# Side-chain swaps in a nanobody directed at a MIP18 family-like domain

The target was a bacterial MIP18 family-like domain-containing protein.

Target sequence: MSDKLPEEVIPLAESGGERQPEAKRTDGKSHVDSAPGDTTDLLKESVVAALKTVYDPEIPVNIYELGLIYNIIIDEDQNVHVDMTLTSPACPAAQELPAAARRSIEHIQEVKSAHIEIVFDPPWGPDKMSDVAKVELGFM

Starting nanobody, numbered sequentially along the chain: QVQLQESGGGLVQAGGSLRLSCAASGSTSGIGAMGWYRQAPGKQREFVAISGRRYPLYAGSVKGRFTISRDNAKNTVYLQMNSLEPEDTAVYYCNVYAGRRFYWGQGTQVTVSA

This is the structural model for those sequences.
């Protein structure tokens, strides 16, 4: 019987939301703003900053540094979609996190809407935490 | 290169207690955190308790009933589980942070009968 841990899930979740499955390749894109000045990149930075204001109720670290954000996608109309997980899905206090994350993003003036999808694959583990989080929790 | 040896699982009646142990050996210099996670059949793995350099952290579902402690001289972490409920039935996994890597134990079964 293979005795694997529940997953060989590795720290492959790249925080930062790099999953843009369908960059609509409409060549008709007329103004390709300078790459670093891309409005989407600036909005993504604002979304990340907003998520850093939301704290897990059981582990006192913001949900972004804790590694709970698996994907951030901002579409052409500034609708924000976030895939997010939970450290303890059974805990009632964790049920408020998606709503808190959504509200934090909705407060950004440029955001038209925000949607949080709760996902459980891959399962969260402490390997998802940033070094900042590990220092705060005394792992380092 | 850290090896983890878990022990202490078993069958217990609701309301009972168990104490889990996990000893780390091998390249154990720099152990920064040790903790416990669990997965019940058909459920997602969840955090149970973490002991680092600061005060311990607990999942809300076990707070007040479970106590994590460490013996740093033996590189061993313990989970004292009191007032056990059938919902605590799961495989419990030890997890250790050392050398900038996480290591997982093979798991020990805890079964709480009504």
């Amino acid at each position: 019987m293979s005795d694997k841990l529940p997953e060989e899930v590795i720290p492959l979740a790249e925080s930062g939301g790099e999953r843009q499955p369908e960059a609509k390749r409409t060549d008709g894109k007329s103004h390709v703003d300078s790459a670093p000045g891309d409005t989407t990149d600036l909005l993504k930075e604002s979304v990340v900053a907003a998520l850093k204001t939301v704290y897990d109720p059981e582990i006192p670290v913001n949900i972004y540094e804790l590694g709970l954000i698996y994907n951030i996608i901002i579409d052409e109309d500034q609708n924000v979609h976030v895939d997010m997980t939970l450290t303890s899905p059974a805990c009632p206090a964790a049920q408020e996190l998606p709503a808190a994350a959504r509200r934090s993003i909705e407060h950004i003036q440029e955001v038209k809407s925000a949607h949080i999808e709760i996902v459980f694959d891959p399962p969260w583990g402490p390997d998802k935490m940033s070094d900042v989080a590990k220092v705060e929790l005394g792992f380092m | 290169q850290v090896q983890l040896q878990e022990s202490g699982g078993g069958l217990v009646q609701a309301g009972g207690s168990l104490r889990l142990s996990c000893a780390a050996s091998g390249s154990t210099s720099g152990i920064g955190a040790m903790g416990w996670y669990r997965q019940a059949p058909g459920k997602q793995r969840e955090f149970v308790a973490i002991s680092g350099r600061r005060y311990p952290l607990y999942a809300g579902s076990v707070k007040g009933r479970f106590t994590i402690s460490r013996d740093n001289a033996k590189n061993t972490v313990y989970l004292q589980m009191n007032s056990l409920e059938p919902e605590d039935t799961a495989v419990y996994y030890c997890n250790v942070y050392a050398g900038r890597r996480f290591y997982w134990g093979q798991g020990t079964q805890v079964t709480v009968s009504a």

All structures and binding effects described here were computed, not measured.

## 1. Candidate G32H, R54N, Y97F

In the starting nanobody, Gly32 (CDR1) grazed target Gly138 and Phe139. Arg54 (CDR2) hydrogen-bonded to the target's Glu136 backbone and lay against Leu137, while Tyr97 (CDR3) rested on target Lys134, Phe139 and Met140. There was reason to expect that these swaps together made binding far weaker. No reliable complex emerged, and no single swap could be blamed.

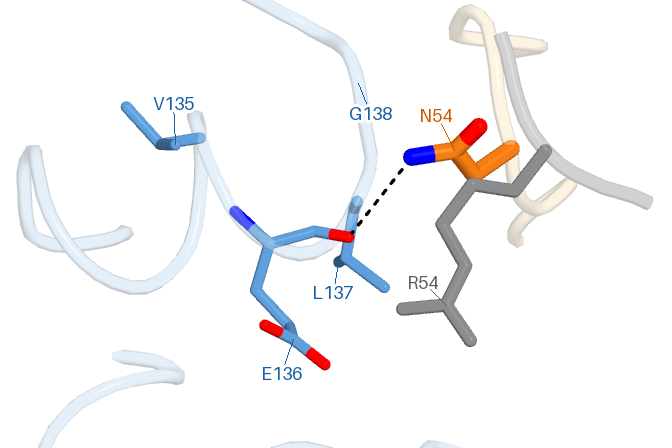
R54N beside target Glu136 and Leu137, with the old side chain gray, the new one orange and target residues blue. Throughout, dashed lines are the polar contacts of just the one model drawn; the discussion ignores those that don't recur across predictions.

## 2. Candidate G32R, A33Q, R100H

Alongside Gly32, this candidate altered Ala33 (CDR1), which sat against target Phe139, and Arg100 (CDR3), which formed a salt bridge with target Asp131. Predicted binding was far looser than that of the current lead, still the starting design. Its placement was uncertain, but larger CDR1 residues may have crowded the target's C-terminus.

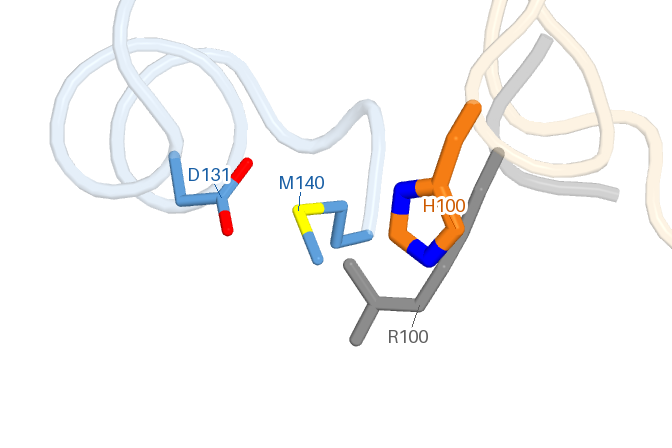
R100H, overlaid on the earlier pose, with target Asp131 and Met140.

## 3. Candidate R54K

Lysine replaced Arg54, the binder's contact with target Glu136 and Leu137. Against the current lead, computed binding was roughly equivalent. The pose shifted, and Lys54 kept the Leu137 contact without the hydrogen bond, suggesting that another long, positive side chain sufficed.

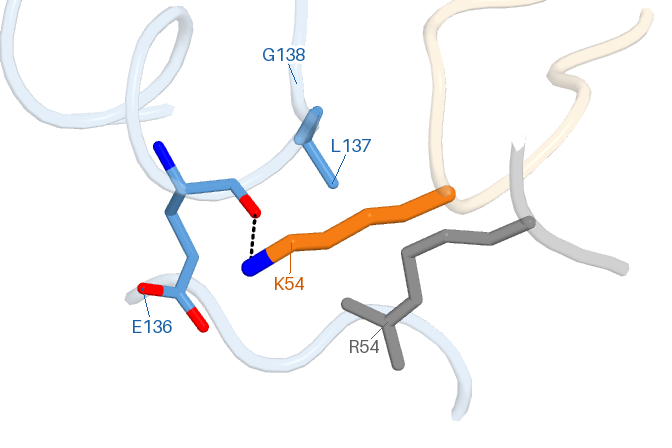
R54K beside target Glu136, Leu137 and Gly138.

## 4. Candidate R54K, Y55I, A98L

The Arg54 swap was combined with changes at Tyr55 (CDR2), which brushed target Pro60, and Ala98 (CDR3), which had no lasting contact. Bearing these swaps, the binder was predicted to bind with essentially unchanged strength. Lys54 again retained only Leu137, Ile55 settled against Pro60, and Leu98 found no steady partner. Framework Gln44 gained a hydrogen bond to target Asp121, with no evident net benefit.

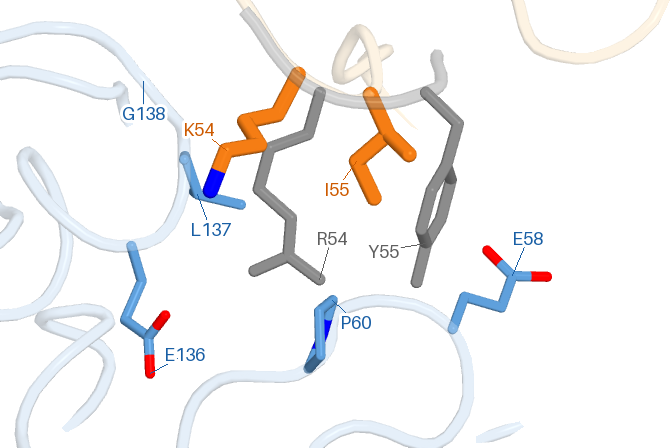
R54K and Y55I with target Pro60, Glu136 and Leu137.

## 5. Candidate G32I, Y58H, Y97G

Binder Gly32 and Tyr58 (CDR2) made only glancing contacts, the latter with target Glu58, whereas Tyr97 lay against target Lys134, Phe139 and Met140. These swaps sharply lowered predicted affinity. No dependable pose was obtained. Added bulk at 32 and loss of the ring at 97 were both plausible causes.

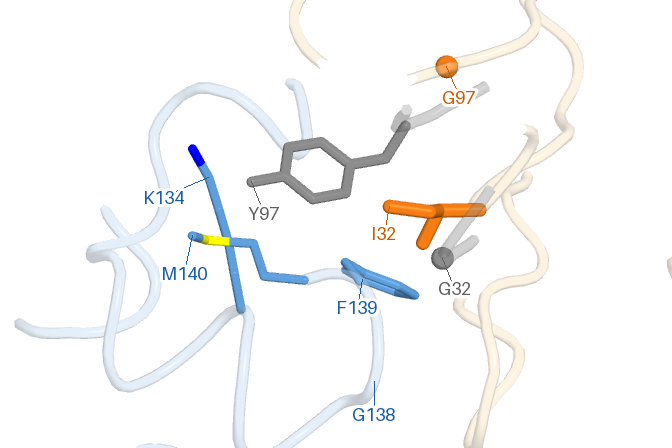
Y97G and G32I with target Lys134, Gly138, Phe139 and Met140.

## 6. Candidate G52A, R100K, F102I

Binder Gly52 (CDR2) skimmed target Leu137 and Gly138, Arg100 paired with Asp131, and Phe102 (CDR3) lay across Pro126, Asp127, Lys134 and Phe139. In this mutant, modelled binding was diminished.

Ala52 met target Gly138 and Phe139, and Lys100 kept the salt bridge while reaching Met140, but Ile102 merely grazed Asp127. Elsewhere, binder Ala33 and Leu57 gained contacts with Phe139, while Arg53 and Tyr97 lost packing against Gly138 and Met140, respectively. Removing the broad ring at 102 was a likely cost, though it was not isolated here.

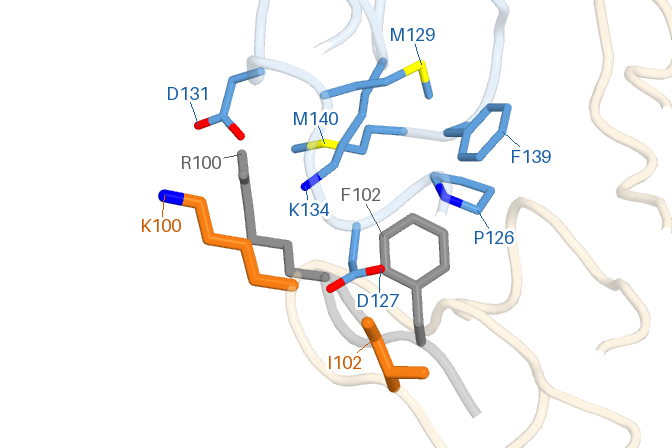
F102I and R100K with target Pro126, Asp127, Asp131, Lys134 and Phe139.

## 7. Candidate I50L, R53K, R100N

Binder Ile50 (CDR2) touched target Phe139, Arg53 (CDR2) hydrogen-bonded to the backbone at Gly138 and Met140, and Arg100 paired with Asp131. Much weaker binding was expected of this combination. Without a credible pose, the contacts offered no explanation, although neutral asparagine could not have maintained the salt bridge.

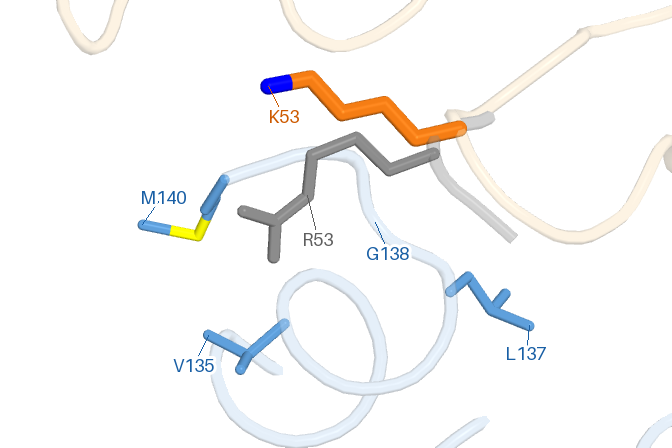
R53K beside target Leu137, Gly138 and Met140.

## 8. Candidate G52S, R54K, Y55I

All three swaps lay in CDR2, where Gly52 skimmed target Leu137 and Gly138, Arg54 engaged Glu136 and Leu137, and Tyr55 brushed Pro60. The resulting nanobody was computed to bind more tightly, and it became the current lead.

In a shifted pose, Ser52 hydrogen-bonded to the target's Leu137 backbone and nestled against Gly138 and Phe139. Lys54 bonded to the Glu136 backbone and touched Leu137 and Gly138, while Ile55 rested on Leu137. Binder Gln44 gained a bond to target Asp121 and Arg100 reached Met140, although Tyr37 and Phe102 left Pro126. Comparison with candidate 4 pointed to serine's small hydrogen-bonding side chain, but that candidate also carried A98L, and serine may have needed its neighbours.

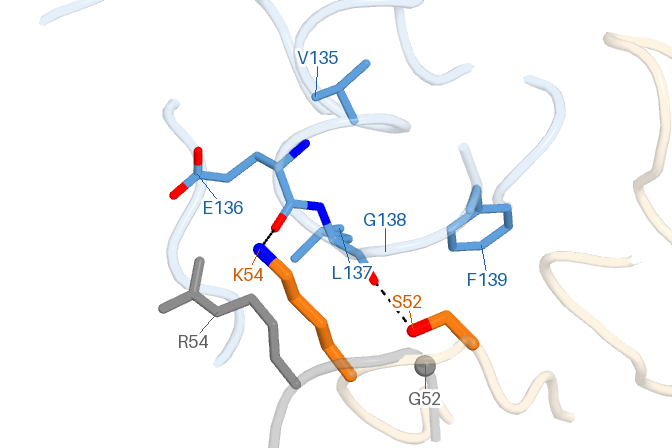
R54K and G52S with target Glu136, Leu137, Gly138 and Phe139.

## 9. Candidate A33M, S52Q, K54H

Binder Ala33 and Ser52 both adjoined target Phe139, and Ser52 and Lys54 bonded to the backbone at Leu137 and Glu136, respectively. Relative to the current lead, predicted binding was far weaker. The complex could not be modelled reliably, perhaps because methionine and glutamine overfilled the space around Phe139.

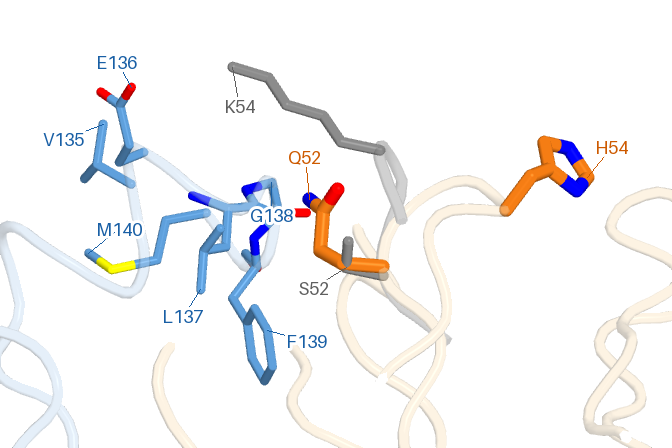
S52Q and K54H, overlaid on the earlier pose, with target Glu136, Leu137 and Phe139.

## 10. Candidate P56I

Binder Pro56 (CDR2) had no persistent contact with the target. With isoleucine there, the nanobody was predicted to bind more strongly, and it became the current lead, retaining G52S, R54K and Y55I. Ile56 made no steady contact either, although binder Phe102 gained one with target Phe139. The effect was presumably indirect, perhaps because removing proline's backbone constraint let CDR2 settle differently.

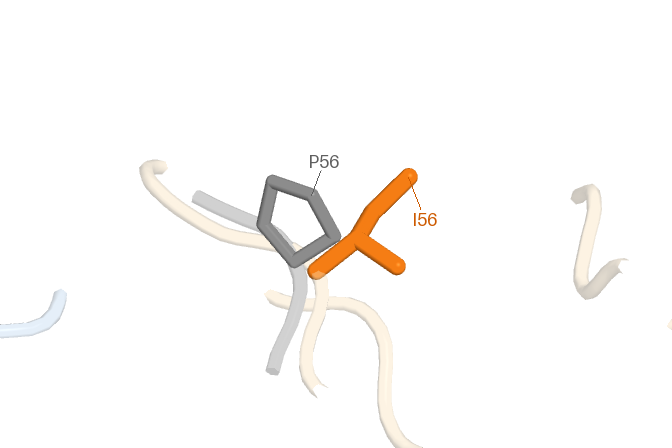
P56I, with no target residue near enough to be drawn.

## 11. Candidate R53Q, I55V, R100K

Binder Arg53 shared a backbone hydrogen bond with target Gly138, Ile55 lay on Leu137, and Arg100 engaged Asp131 and Met140. These swaps left computed affinity about the same. Gln53 and Val55 preserved their predecessors' contacts, while Lys100 kept Met140 but lost the salt bridge, which therefore seemed dispensable in this setting.

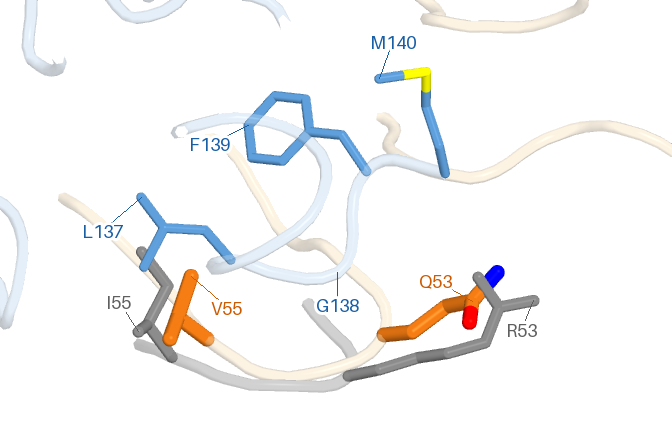
R53Q and I55V with target Leu137 and Gly138.

## 12. Candidate G32R, S52R, L57R

Arginines replaced Gly32 and Ser52, both next to target Phe139, and Leu57 (CDR2), which lay against target Ile59. Modelled binding was greatly diminished. No trustworthy pose resulted, and long, charged side chains probably suited these close, largely nonpolar surroundings poorly.

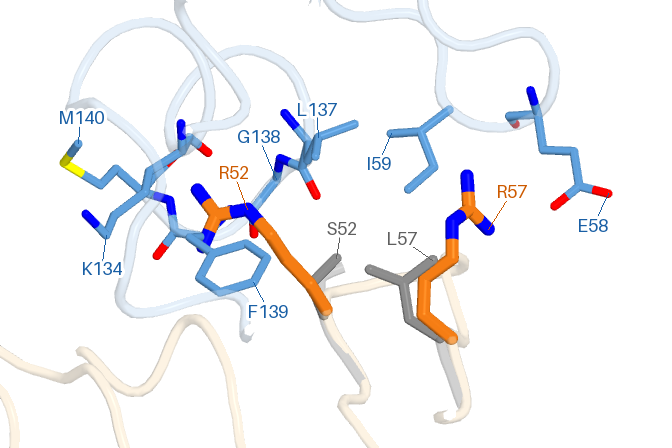
S52R and L57R, overlaid on the earlier pose, with target Ile59, Leu137 and Phe139.

## 13. Candidate G32L

Binder Gly32, in faint contact with target Gly138 and Phe139, was changed alone. Leucine was expected to make binding far weaker. Leu32 did reach target Phe139 and Met140, but binder Phe102 lost its hold on Phe139. Every candidate replacing Gly32 fared far worse, suggesting that the site needed glycine's small size or backbone freedom.

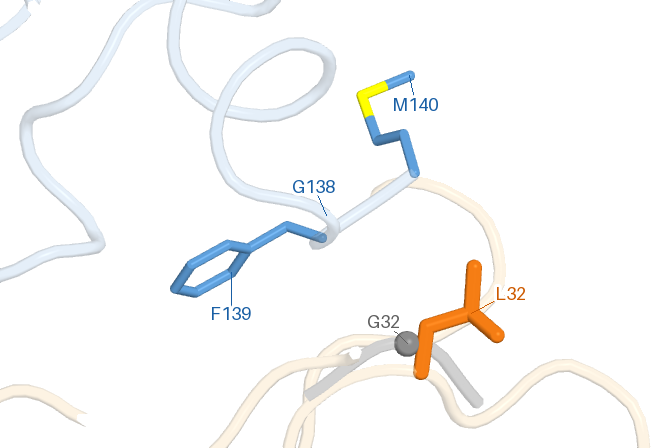
G32L beside target Gly138, Phe139 and Met140.

## 14. Candidate R53T

Binder Arg53 lay against target Gly138 and bonded to it backbone to backbone. The threonine variant was predicted to bind about as tightly as the current lead. Thr53 lost the packing but still hydrogen-bonded to the Gly138 backbone, so arginine's length and charge appeared unnecessary.

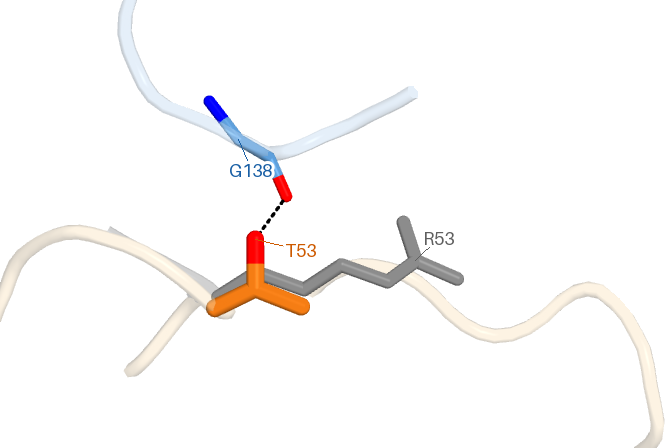
R53T beside target Gly138, with the old binder overlaid on the new pose.

## 15. Candidate I50Y

In the current lead, Ile50 contacted target Pro126 and Phe139. Computed binding with tyrosine was weaker by comparison. Tyr50 touched both residues, but binder Phe102 again lost Phe139, hinting that the larger ring disturbed the shared packing.

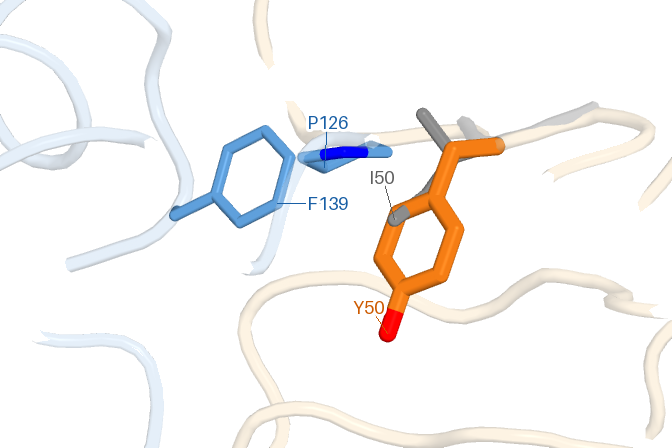
I50Y with target Pro126 and Phe139.

## 16. Candidate F102H

Binder Phe102 rested against target Asp127, Lys134 and Phe139. Carrying histidine instead, the nanobody was predicted to bind less strongly. His102 held no steady contact, and binder Tyr97 lost target Met140. Together with candidate 6, this suggested a need for a large, nonpolar ring.

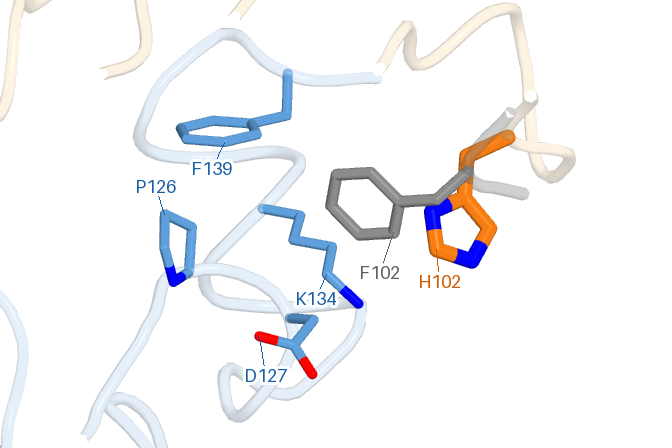
F102H with target Asp127, Lys134 and Phe139.

## 17. Candidate S52L

Binder Ser52 hydrogen-bonded to the target's Leu137 backbone and touched Phe139. Leucine lowered predicted affinity steeply. No reliable pose remained, probably because leucine added bulk while removing the hydroxyl. The fit seemed tight, since only glycine, alanine and serine at 52 had yielded dependable complexes.

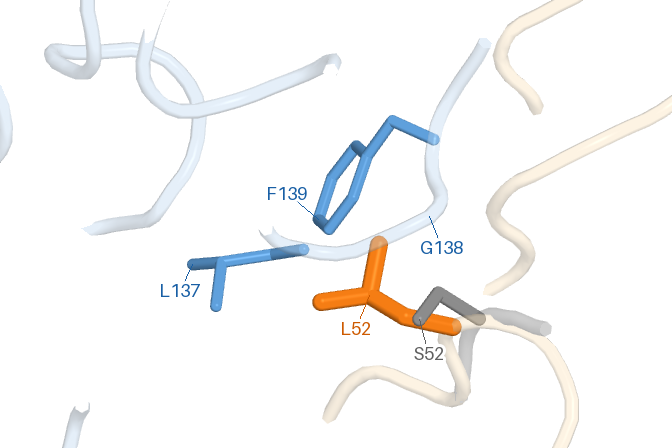
S52L, overlaid on the earlier pose, with target Leu137, Gly138 and Phe139.

## What the predictions favored

The best design was candidate 10, carrying G52S, R54K, Y55I and P56I. It had a confidently modelled interface and was predicted to bind far better than the starting nanobody.

Final sequence: QVQLQESGGGLVQAGGSLRLSCAASGSTSGIGAMGWYRQAPGKQREFVAISSRKIILYAGSVKGRFTISRDNAKNTVYLQMNSLEPEDTAVYYCNVYAGRRFYWGQGTQVTVSA

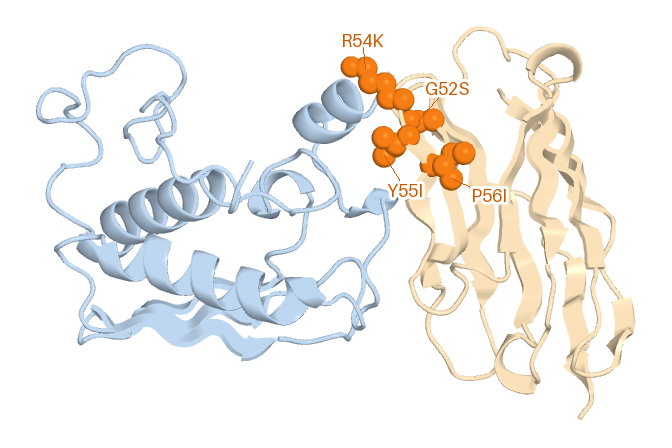
The whole final complex, with the target pale blue, the binder pale orange and side chains that differ from the start as orange spheres.

The interface centred on the target's C-terminal helical turn and tail. Target Phe139 was surrounded by binder Ala33, Ile50, Ser52, Tyr97 and Phe102, while CDR2 residues 52 to 54 hydrogen-bonded to the backbone from Glu136 to Gly138. Framework Tyr37, Gln44, Glu46 and Phe47 covered target Asp121 to Asp127, though none was varied.

The predictions favored glycine at binder position 32, a compact aliphatic residue at 50 and phenylalanine at 102. In CDR2, they favored small, hydrogen-bonding serine at 52 alongside Lys54 and an aliphatic residue at 55, with isoleucine over proline at 56. Position 53 accepted shorter polar residues, and 100 appeared to tolerate lysine. Ala33 and Tyr97 seemed worth keeping, although they were changed only in combinations. The main things to avoid were bulk at 32, 50 or 52 and loss of the nonpolar ring at 102, all of which bordered target Phe139.